# Fitting a minibinder to the strand edges of dTDP-4-dehydrorhamnose 3,5-epimerase

An exposed β-strand edge poses a double problem: its backbone needs hydrogen-bond partners in the right register, while the neighboring side chains need a complementary surface. This site on bacterial dTDP-4-dehydrorhamnose 3,5-epimerase combined such edges with hydrophobic patches and charged loops. Every structure and outcome here reflects a prediction model's reading of the interface, with nothing measured at the bench.

Target: MDERGAFARTFCSRDFESHGLNGTISQCSISVNERKNTLRGMHYQKNPYAEAKLVRCSRGIIYDVIVDLRYDSSTFKQWASVEISDENRKMVYIPEGFAHGFQTLTDDTEVIYHMSQFYSPSHADGFRWNDPSFKIKWPSENLVISLKDQNYPDFKSS

Starting 80-residue binder: RRVGGLEVRDDDVTAEDFGVTTITFGDGDGRTTTARVARIEVTDDFVFLYVYAADAGDDAPPLLVLIIPLEDDDDDDDDR

Predicted complex (target, then binder):
Amino acid sequence: MDERGAFARTFCSRDFESHGLNGTISQCSISVNERKNTLRGMHYQKNPYAEAKLVRCSRGIIYDVIVDLRYDSSTFKQWASVEISDENRKMVYIPEGFAHGFQTLTDDTEVIYHMSQFYSPSHADGFRWNDPSFKIKWPSENLVISLKDQNYPDFKSS
Amino acid sequence: RRVGGLEVRDDDVTAEDFGVTTITFGDGDGRTTTARVARIEVTDDFVFLYVYAADAGDDAPPLLVLIIPLEDDDDDDDDR
């Protein structure tokens, strides 16, 4: 930090690969969210289009959630959440086989994605924010949410 | 090395230095607790925080990796 501000690298494929992370970037995206409590998710892509993501908040604050969908995993259906923001500069690396979603905690929130795989509509899938299979705890249930994200059927694991 | 003005040393770095208490773990059955950070790695450019389920065994993979970029303090050779 100096009087002009700061410079910090937000991605390095070599560092990521050397630490066991997928360093491939196939597509990058921005999510622009006007309203607080906007919820997007829960989303993933099925094999062979499974994707890793790097997620950061370039403006505002989000409550970021990931869910382990790896069928053979000891943490299958378990989830984690973290608050990330432009102030704390935390980024979340989401491995292949996880679902991802977030809820905005501020108006005018922007989220930046790096995806290791191309979007494939026929492999894109999801489940509802309040699916009883996961019992995710969200900061607010007074949501701004798309019809698609609100209307996924219940997740079927058995 | 620095994270938001905080000097970071390898032998003194703890998960609490990075706000680990805001990382929630849910078991899928309605129980929640603070996630466990069991591995922290620091490079010239990043802090990598490997976040695990609270009850994860020794060989379990992390649930997520939290990554914090480090500011460039003394060298703007990369400042393009």
């Amino acid at each position: 930090m100096d009087e002009r501000g700061a410079f910090a690298r937000t991605f390095c494929s070599r560092d990521f690969e050397s630490h066991g992370l997928n360093g491939t970037i196939s597509q990058c995206s921005i999510s622009v969210n006007e309203r607080k409590n906007t919820l997007r998710g829960m989303h993933y892509q099925k094999n062979p289009y499974a994707e890793a993501k790097l997620v950061r908040c370039s403006r505002g604050i989000i409550y970021d959630v990931i869910v382990d969908l790896r069928y053979d995993s000891s943490t299958f259906k378990q989830w984690a959440s973290v608050e990330i923001s432009d102030e704390n500069r935390k980024m979340v690396y989401i491995p292949e086989g996880f679902a991802h979603g977030f809820q905005t905690l501020t108006d005018d929130t922007e989220v930046i994605y790096h995806m290791s795989q191309f979007y494939s509509p026929s492999h894109a899938d999801g489940f509802r924010w309040n699916d009883p299979s996961f019992k995710i705890k969200w900061p607010s249930e007074n949501l701004v949410i798309s019809l698609k994200d609100q209307n996924y059927p219940d997740f079927k694991s058995s | 090395r620095r994270v938001g003005g905080l000097e970071v040393r390898d032998d003194d770095v703890t998960a609490e230095d990075f706000g680990v208490t805001t990382i929630t773990f849910g078991d899928g059955d309605g129980r929640t607790t603070t996630a466990r950070v069991a591995r922290i790695e620091v490079t010239d450019d990043f802090v990598f925080l490997y976040v695990y389920a609270a009850d994860a065994g020794d060989d379990a993979p992390p649930l997520l990796v939290l990554i914090i970029p480090l500011e460039d303090d003394d060298d703007d050779d990369d400042d393009r």

In the starting model, binder T24 and G26 paired with target S81 and W79, while binder V65 and I67 paired with target Y93 and M91. Binder F46 and F48 lay against the helix carrying target D15, F16 and H19. Each mutant was compared with the parent, meaning the best design up to that point. All swaps were in the binder.

## 1. T22K + T24N + G30E

Predicted binding was weaker. N24 preserved threonine's backbone pairing with target S81 and its contact with W79, even adding a hydrogen bond to S81. K22 remained peripheral, and E30 lost glycine's faint contact with target K135 and K137. Binder T32 also left target W79 and K137. Asparagine favors strands less than threonine does, which may have outweighed the extra bond. The parent was kept.

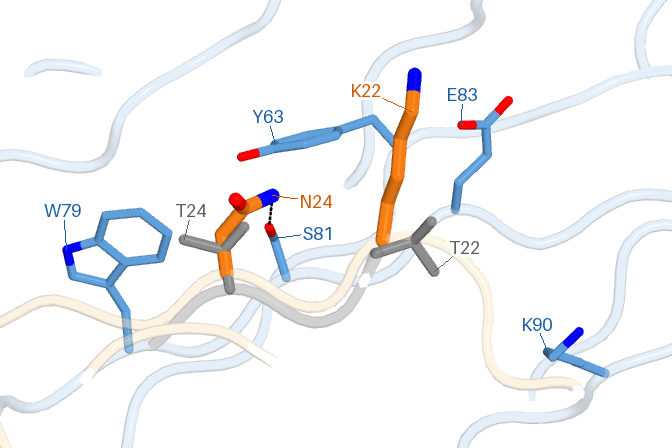
T24N and T22K near target W79, S81 and E83, with old side chains in gray, new ones in orange and target residues in blue. Dashes in these pictures mark polar contacts in a single prediction; the text goes by what most predictions agree on, which may be fewer bonds.

## 2. F46Y + A53Q + D73N

This combination was predicted to be neutral, so the parent stayed. Binder F46 had touched target R9 through C12, plus D15, F16 and M91. Tyrosine gained a hydrogen bond to the C12 backbone but gave up T10, F11 and M91. Q53 hydrogen-bonded to target Q78, which alanine had only grazed, and N73 had no lasting contact. New polar bonds may simply have offset lost packing.

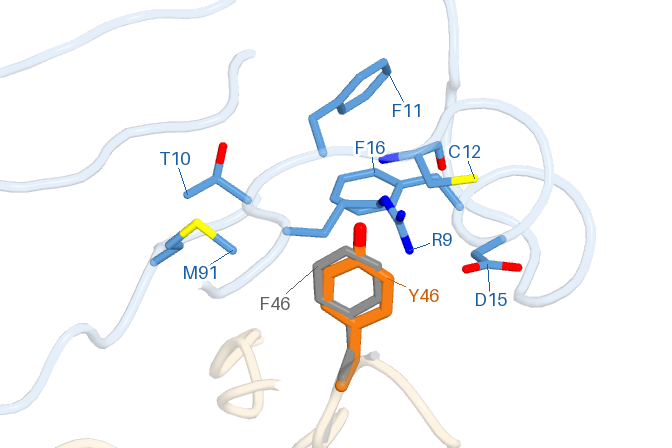
F46Y beside target R9, C12, D15, F16 and M91.

## 3. G26N + D29E + E71F

The modelled interaction got weaker, and the swaps were dropped. Binder E71 had formed a salt bridge with target R89 and a hydrogen bond to the M1 backbone. Phenylalanine lay against target A6, F7, A8 and R89 but could supply neither bond, a plausible cost. N26 retained the pairing with target W79 and added side-chain contact, while E29 stayed marginal.

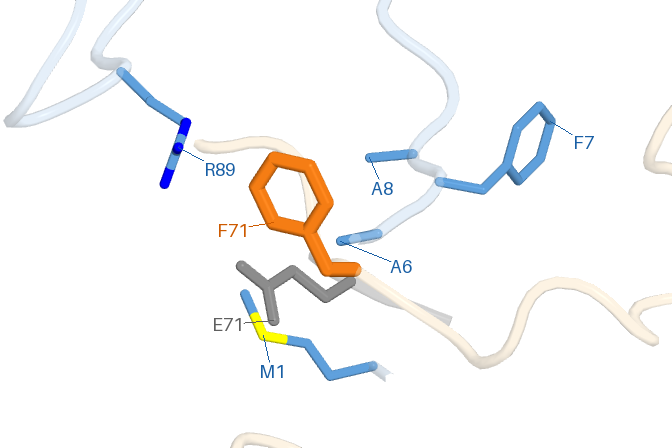
E71F among target M1, A6, F7, A8 and R89.

## 4. V65M + I67M + P69Y

Predicted binding was essentially unchanged. Both methionines maintained the backbone pairing with target Y93 and M91, and contact with target L21 passed from binder position 65 to 67. Y69 reached target A8 and T10 and, having the amide hydrogen that proline lacks, could pair with the R89 backbone. The strand apparently accepted larger side chains without profiting from them, and the parent remained.

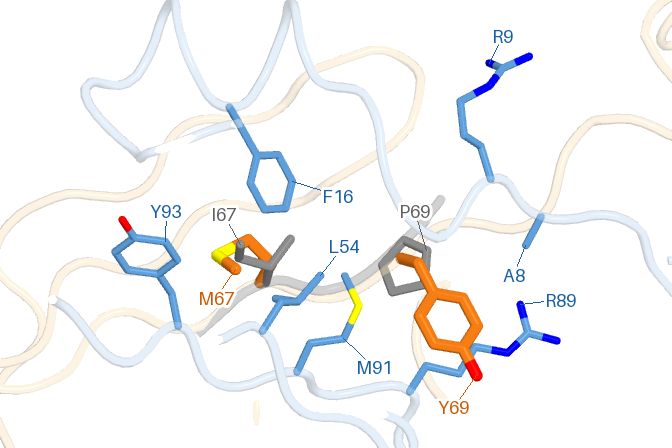
I67M and P69Y near target A8, F16, R89, M91 and Y93.

## 5. F46Y + A53L + L64K

These swaps were predicted to impair binding and were discarded. Binder L64 had rested against hydrophobic target I66 and V92, whereas lysine turned up beside H19 and L21. L53 gained target T75 and F98, and Y46 again bonded to the C12 backbone. Meanwhile, binder F48 lost target D15 and F16. Since F46Y had also appeared in a neutral mutant, this broader rearrangement seemed a likelier explanation than tyrosine alone.

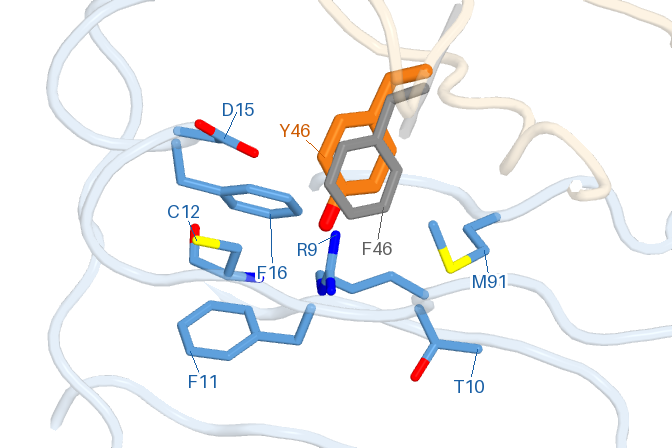
F46Y with target R9 through C12, D15 and F16.

## 6. L6F + G26T + Y50W

The model predicted no real change in binding. T26 added packing and another hydrogen bond at target W79, but binder T24 lost its pairing with target S81. W50 exchanged tyrosine's hydrogen bond to the target H19 backbone for contact with H19 and L21. Binder position 6 stayed outside the interface. Gains and losses seemed to balance, leaving the parent in place.

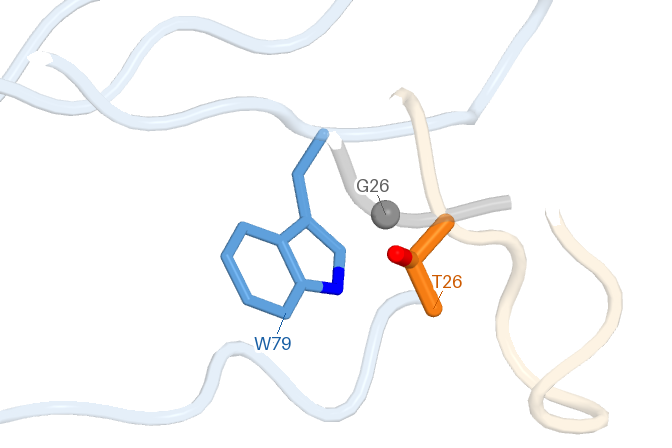
G26T next to target W79.

## 7. F18L + P62H + L66F

Predicted binding held level, and nothing was carried forward. L18 made the same hydrogen bond to target K90 as phenylalanine had, as one would expect of a bond made by the binder's backbone. H62 lost proline's glancing contacts. F66 kept target K90 but no longer reached V82, suggesting that a ring was tolerated without fitting any better than leucine.

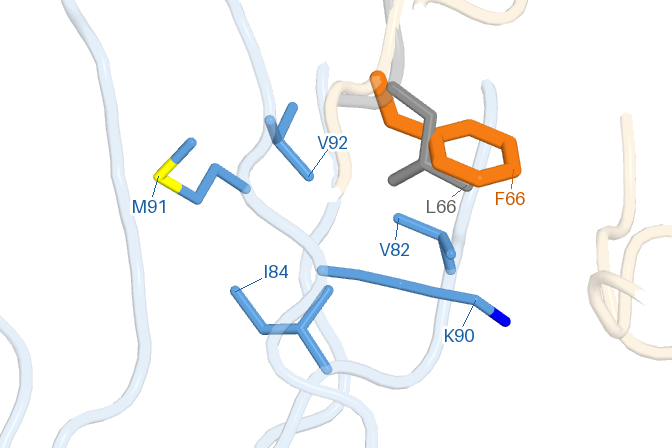
L66F near target V82, K90 and V92.

## 8. E41D + I67V + D79R

This mutant was predicted to improve binding and became the parent. D41 still touched target H19, though without glutamate's hydrogen bond. V67 retained isoleucine's contacts with target F16 and M91, including the backbone pairing. R79 abandoned aspartate's salt bridge to target R4 and its contact with F7. Nearby, binder L66 shifted from target K90 to V92.

A smaller residue at 67 may have let the strand settle, but the contacts did not clearly explain the gain, and no swap was tested alone.

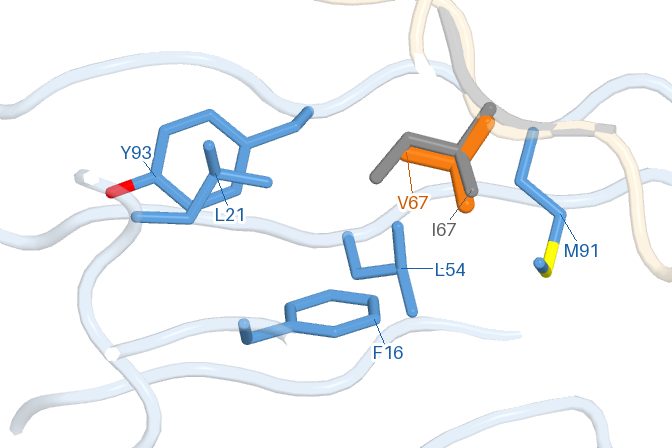
I67V among target F16, L21, M91 and Y93.

## 9. G28D + P62V + L66R

Predicted binding was much weaker, and the binder shifted on the target. Where glycine had only brushed the surface, D28 formed a salt bridge with target K77. V62 remained marginal. Binder L66 had sat against target V82 and V92, but arginine left them and merely skimmed N88 and R89. Replacing a hydrophobic contact with a positive charge near target R89 and K90 was a likely liability, although losing glycine's flexibility could also have mattered. The parent was retained.

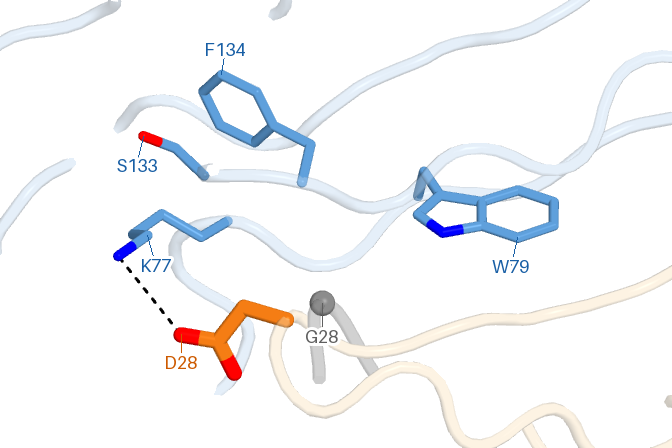
G28D near target K77, W79, S133 and F134.

## 10. F46L + Y50E + L64K

Together these were predicted to be neutral, and none was adopted. L46 only grazed the target surface that phenylalanine had covered, and E50 lost the bond to the target H19 backbone. The binder moved, with K64 leaving target I66 and V92 to contact L21 and pair with Y93. That alternative arrangement may have compensated, so the result was weak evidence that the original side chains were dispensable.

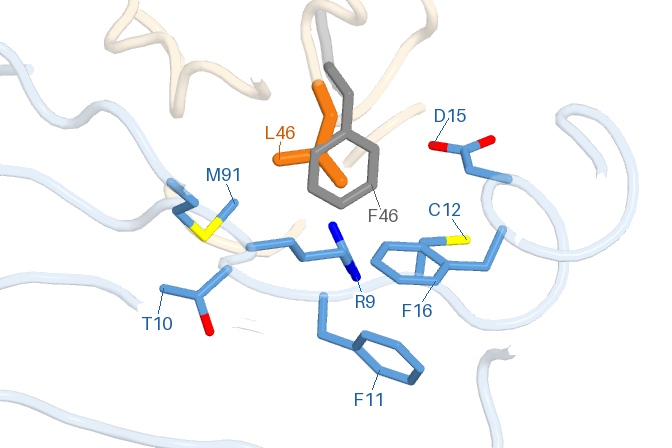
F46L facing target R9 through C12, D15, F16 and M91.

## 11. D27V + L66I + L70D

The swaps were predicted to destabilize the complex and were set aside. I66 touched target K90 instead of V82 and V92, perhaps because its earlier branch point suited that patch less well. V27 and D70 were as peripheral as their predecessors, but binder D72 lost its backbone bond to target F7. A new salt bridge between binder D77 and target R9 apparently did not compensate.

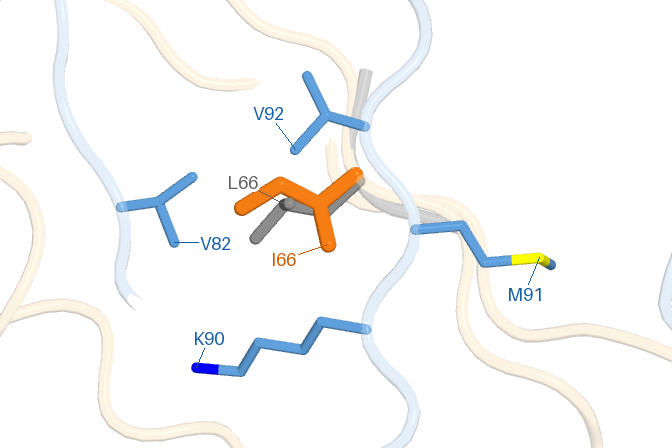
L66I beside target V82, K90, M91 and V92.

## 12. I23F + V47T + F48I

This set was predicted to be deleterious, so the parent stood. Binder F48 had spanned target D15, F16, H19 and L21, whereas isoleucine reached only H19 and L21. F23 kept isoleucine's contact with target V82, and position 47 made no lasting contact either way. Reduced coverage of the helix was the most direct explanation, though the other swaps could have affected the binder's own fold.

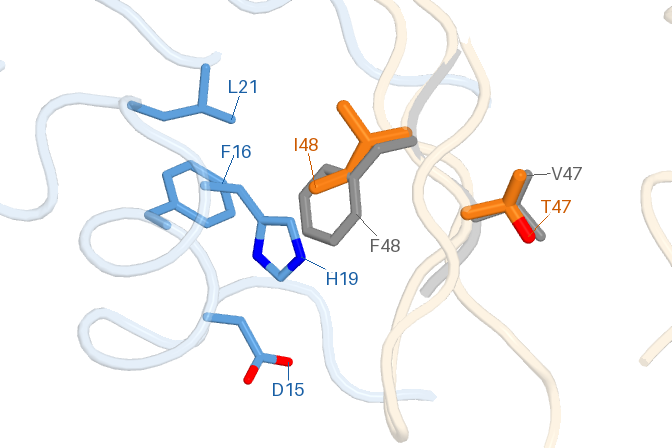
F48I and V47T near target D15, F16, H19 and L21.

## 13. L64W + P69I + R79Y

The modelled interaction got far weaker, despite added contacts. W64 kept leucine's partners, target I66 and V92, and also reached A80 and V82. I69 gained target T10 and backbone pairing with R89, while Y79 stayed unengaged. However, binder V65 lost its packing against target Y93, and binder V20 left target K90. The rigid indole may have crowded the neighboring strand contacts, but that would only tentatively explain so large a drop. The parent was kept.

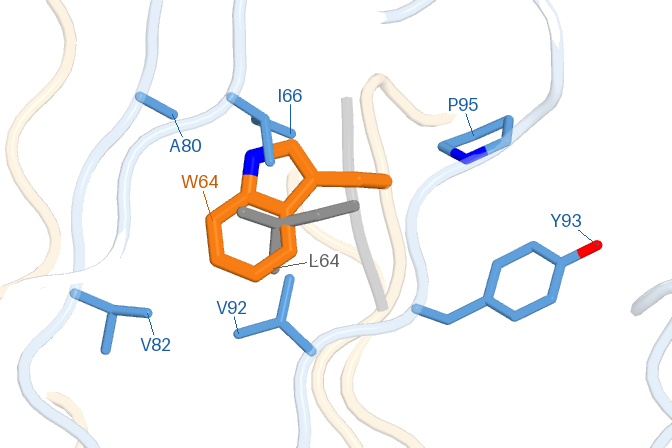
L64W among target I66, A80, V82, V92 and Y93.

## 14. G19V + L70S + D72V

Binding was predicted to weaken, and the parent carried on. Binder G19 had hydrogen-bonded through its backbone to target K90. Valine lost that bond, and adjacent binder V20 lost K90 too. S70 remained marginal, and V72 preserved aspartate's contacts with target F7. The loop may have needed a conformation readily available only to glycine.

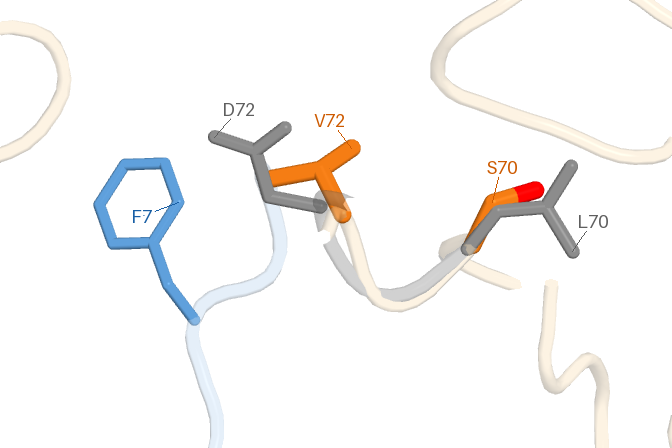
D72V and L70S near target F7.

## 15. F18Y + R39K + V65I

Predicted binding was about the same, with no change of parent. I65 reproduced valine's contact with target L21 and its pairing with Y93, consistent with room for another methylene group. Y18 turned a faint contact with target K90 into a backbone hydrogen bond, although binder V20 lost that lysine. K39 gave up arginine's slight contact with target H19.

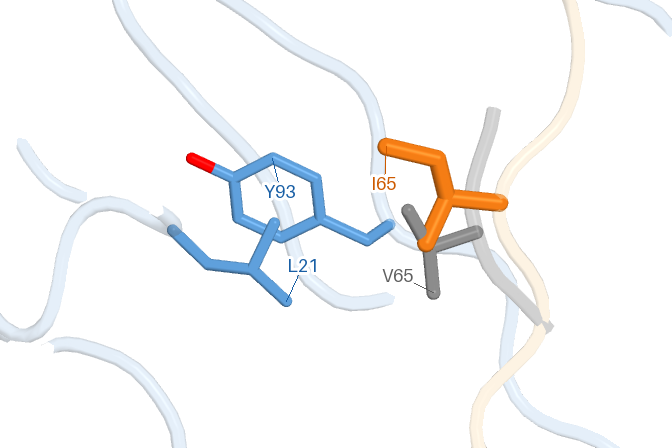
V65I beside target L21 and Y93.

## 16. G26T + L63V + L64M

Predicted binding was stronger, and this mutant became the parent. T26 kept glycine's pairing with target W79 and added side-chain packing. V63 held target F98 but released T75, while binder F25 gained target T75, W79 and A80. M64 contacted target I66 and V82 instead of I66 and V92. Binder T24 lost its pairing with target S81.

The smaller valine and flexible methionine may have made room for F25. G26T had earlier appeared in a neutral mutant, so the gain could only be credited to the combination.

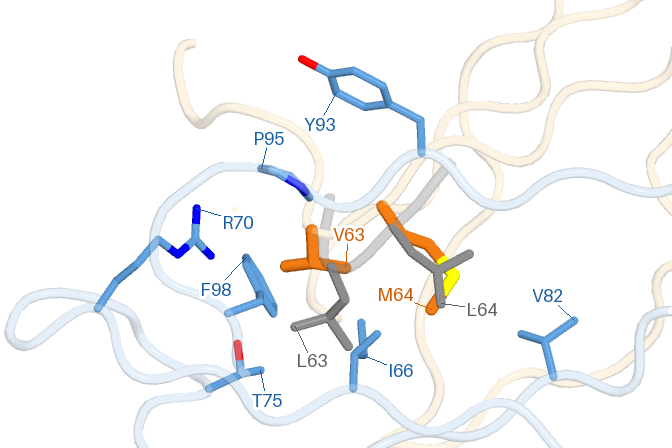
L64M and L63V near target I66, T75, V82 and F98.

## What the predictions favor

The best design carried G26T + E41D + L63V + L64M + I67V + D79R. It was predicted to bind better than the start, with a confidently modelled interface.

Final binder: RRVGGLEVRDDDVTAEDFGVTTITFTDGDGRTTTARVARIDVTDDFVFLYVYAADAGDDAPPVMVLVIPLEDDDDDDDRR

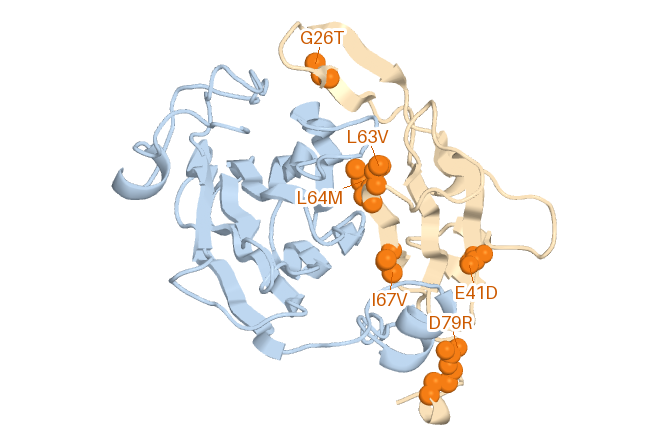
The final complex, with the target in pale blue, the binder in pale orange and side chains changed from the start as orange spheres.

The predictions favor backbone pairing from binder positions 26, 65 and 67 to target W79, Y93 and M91, supported by moderately sized hydrophobic side chains at binder 63–67. Leucine at binder 66 suits target V82 and V92, and methionine at 64 fits against target I66 and V82. Aromatic rings at binder 46 and 48 cover the target's R9–H19 surface, while binder F25 covers target T75 and Q78–A80. At the edges, the models support keeping binder G19 near target K90, and acidic binder residues at 45 and 71 opposite target R9 and R89.

Because the swaps came in groups, the cautions are inferences: avoid tryptophan at binder 64, arginine at 66, a smaller side chain at 48, and loss of the G19 or E71 polar contacts. Extra bulk or an added hydrogen bond did not reliably strengthen predicted binding, so each swap is best judged by what happens to its neighbors as well.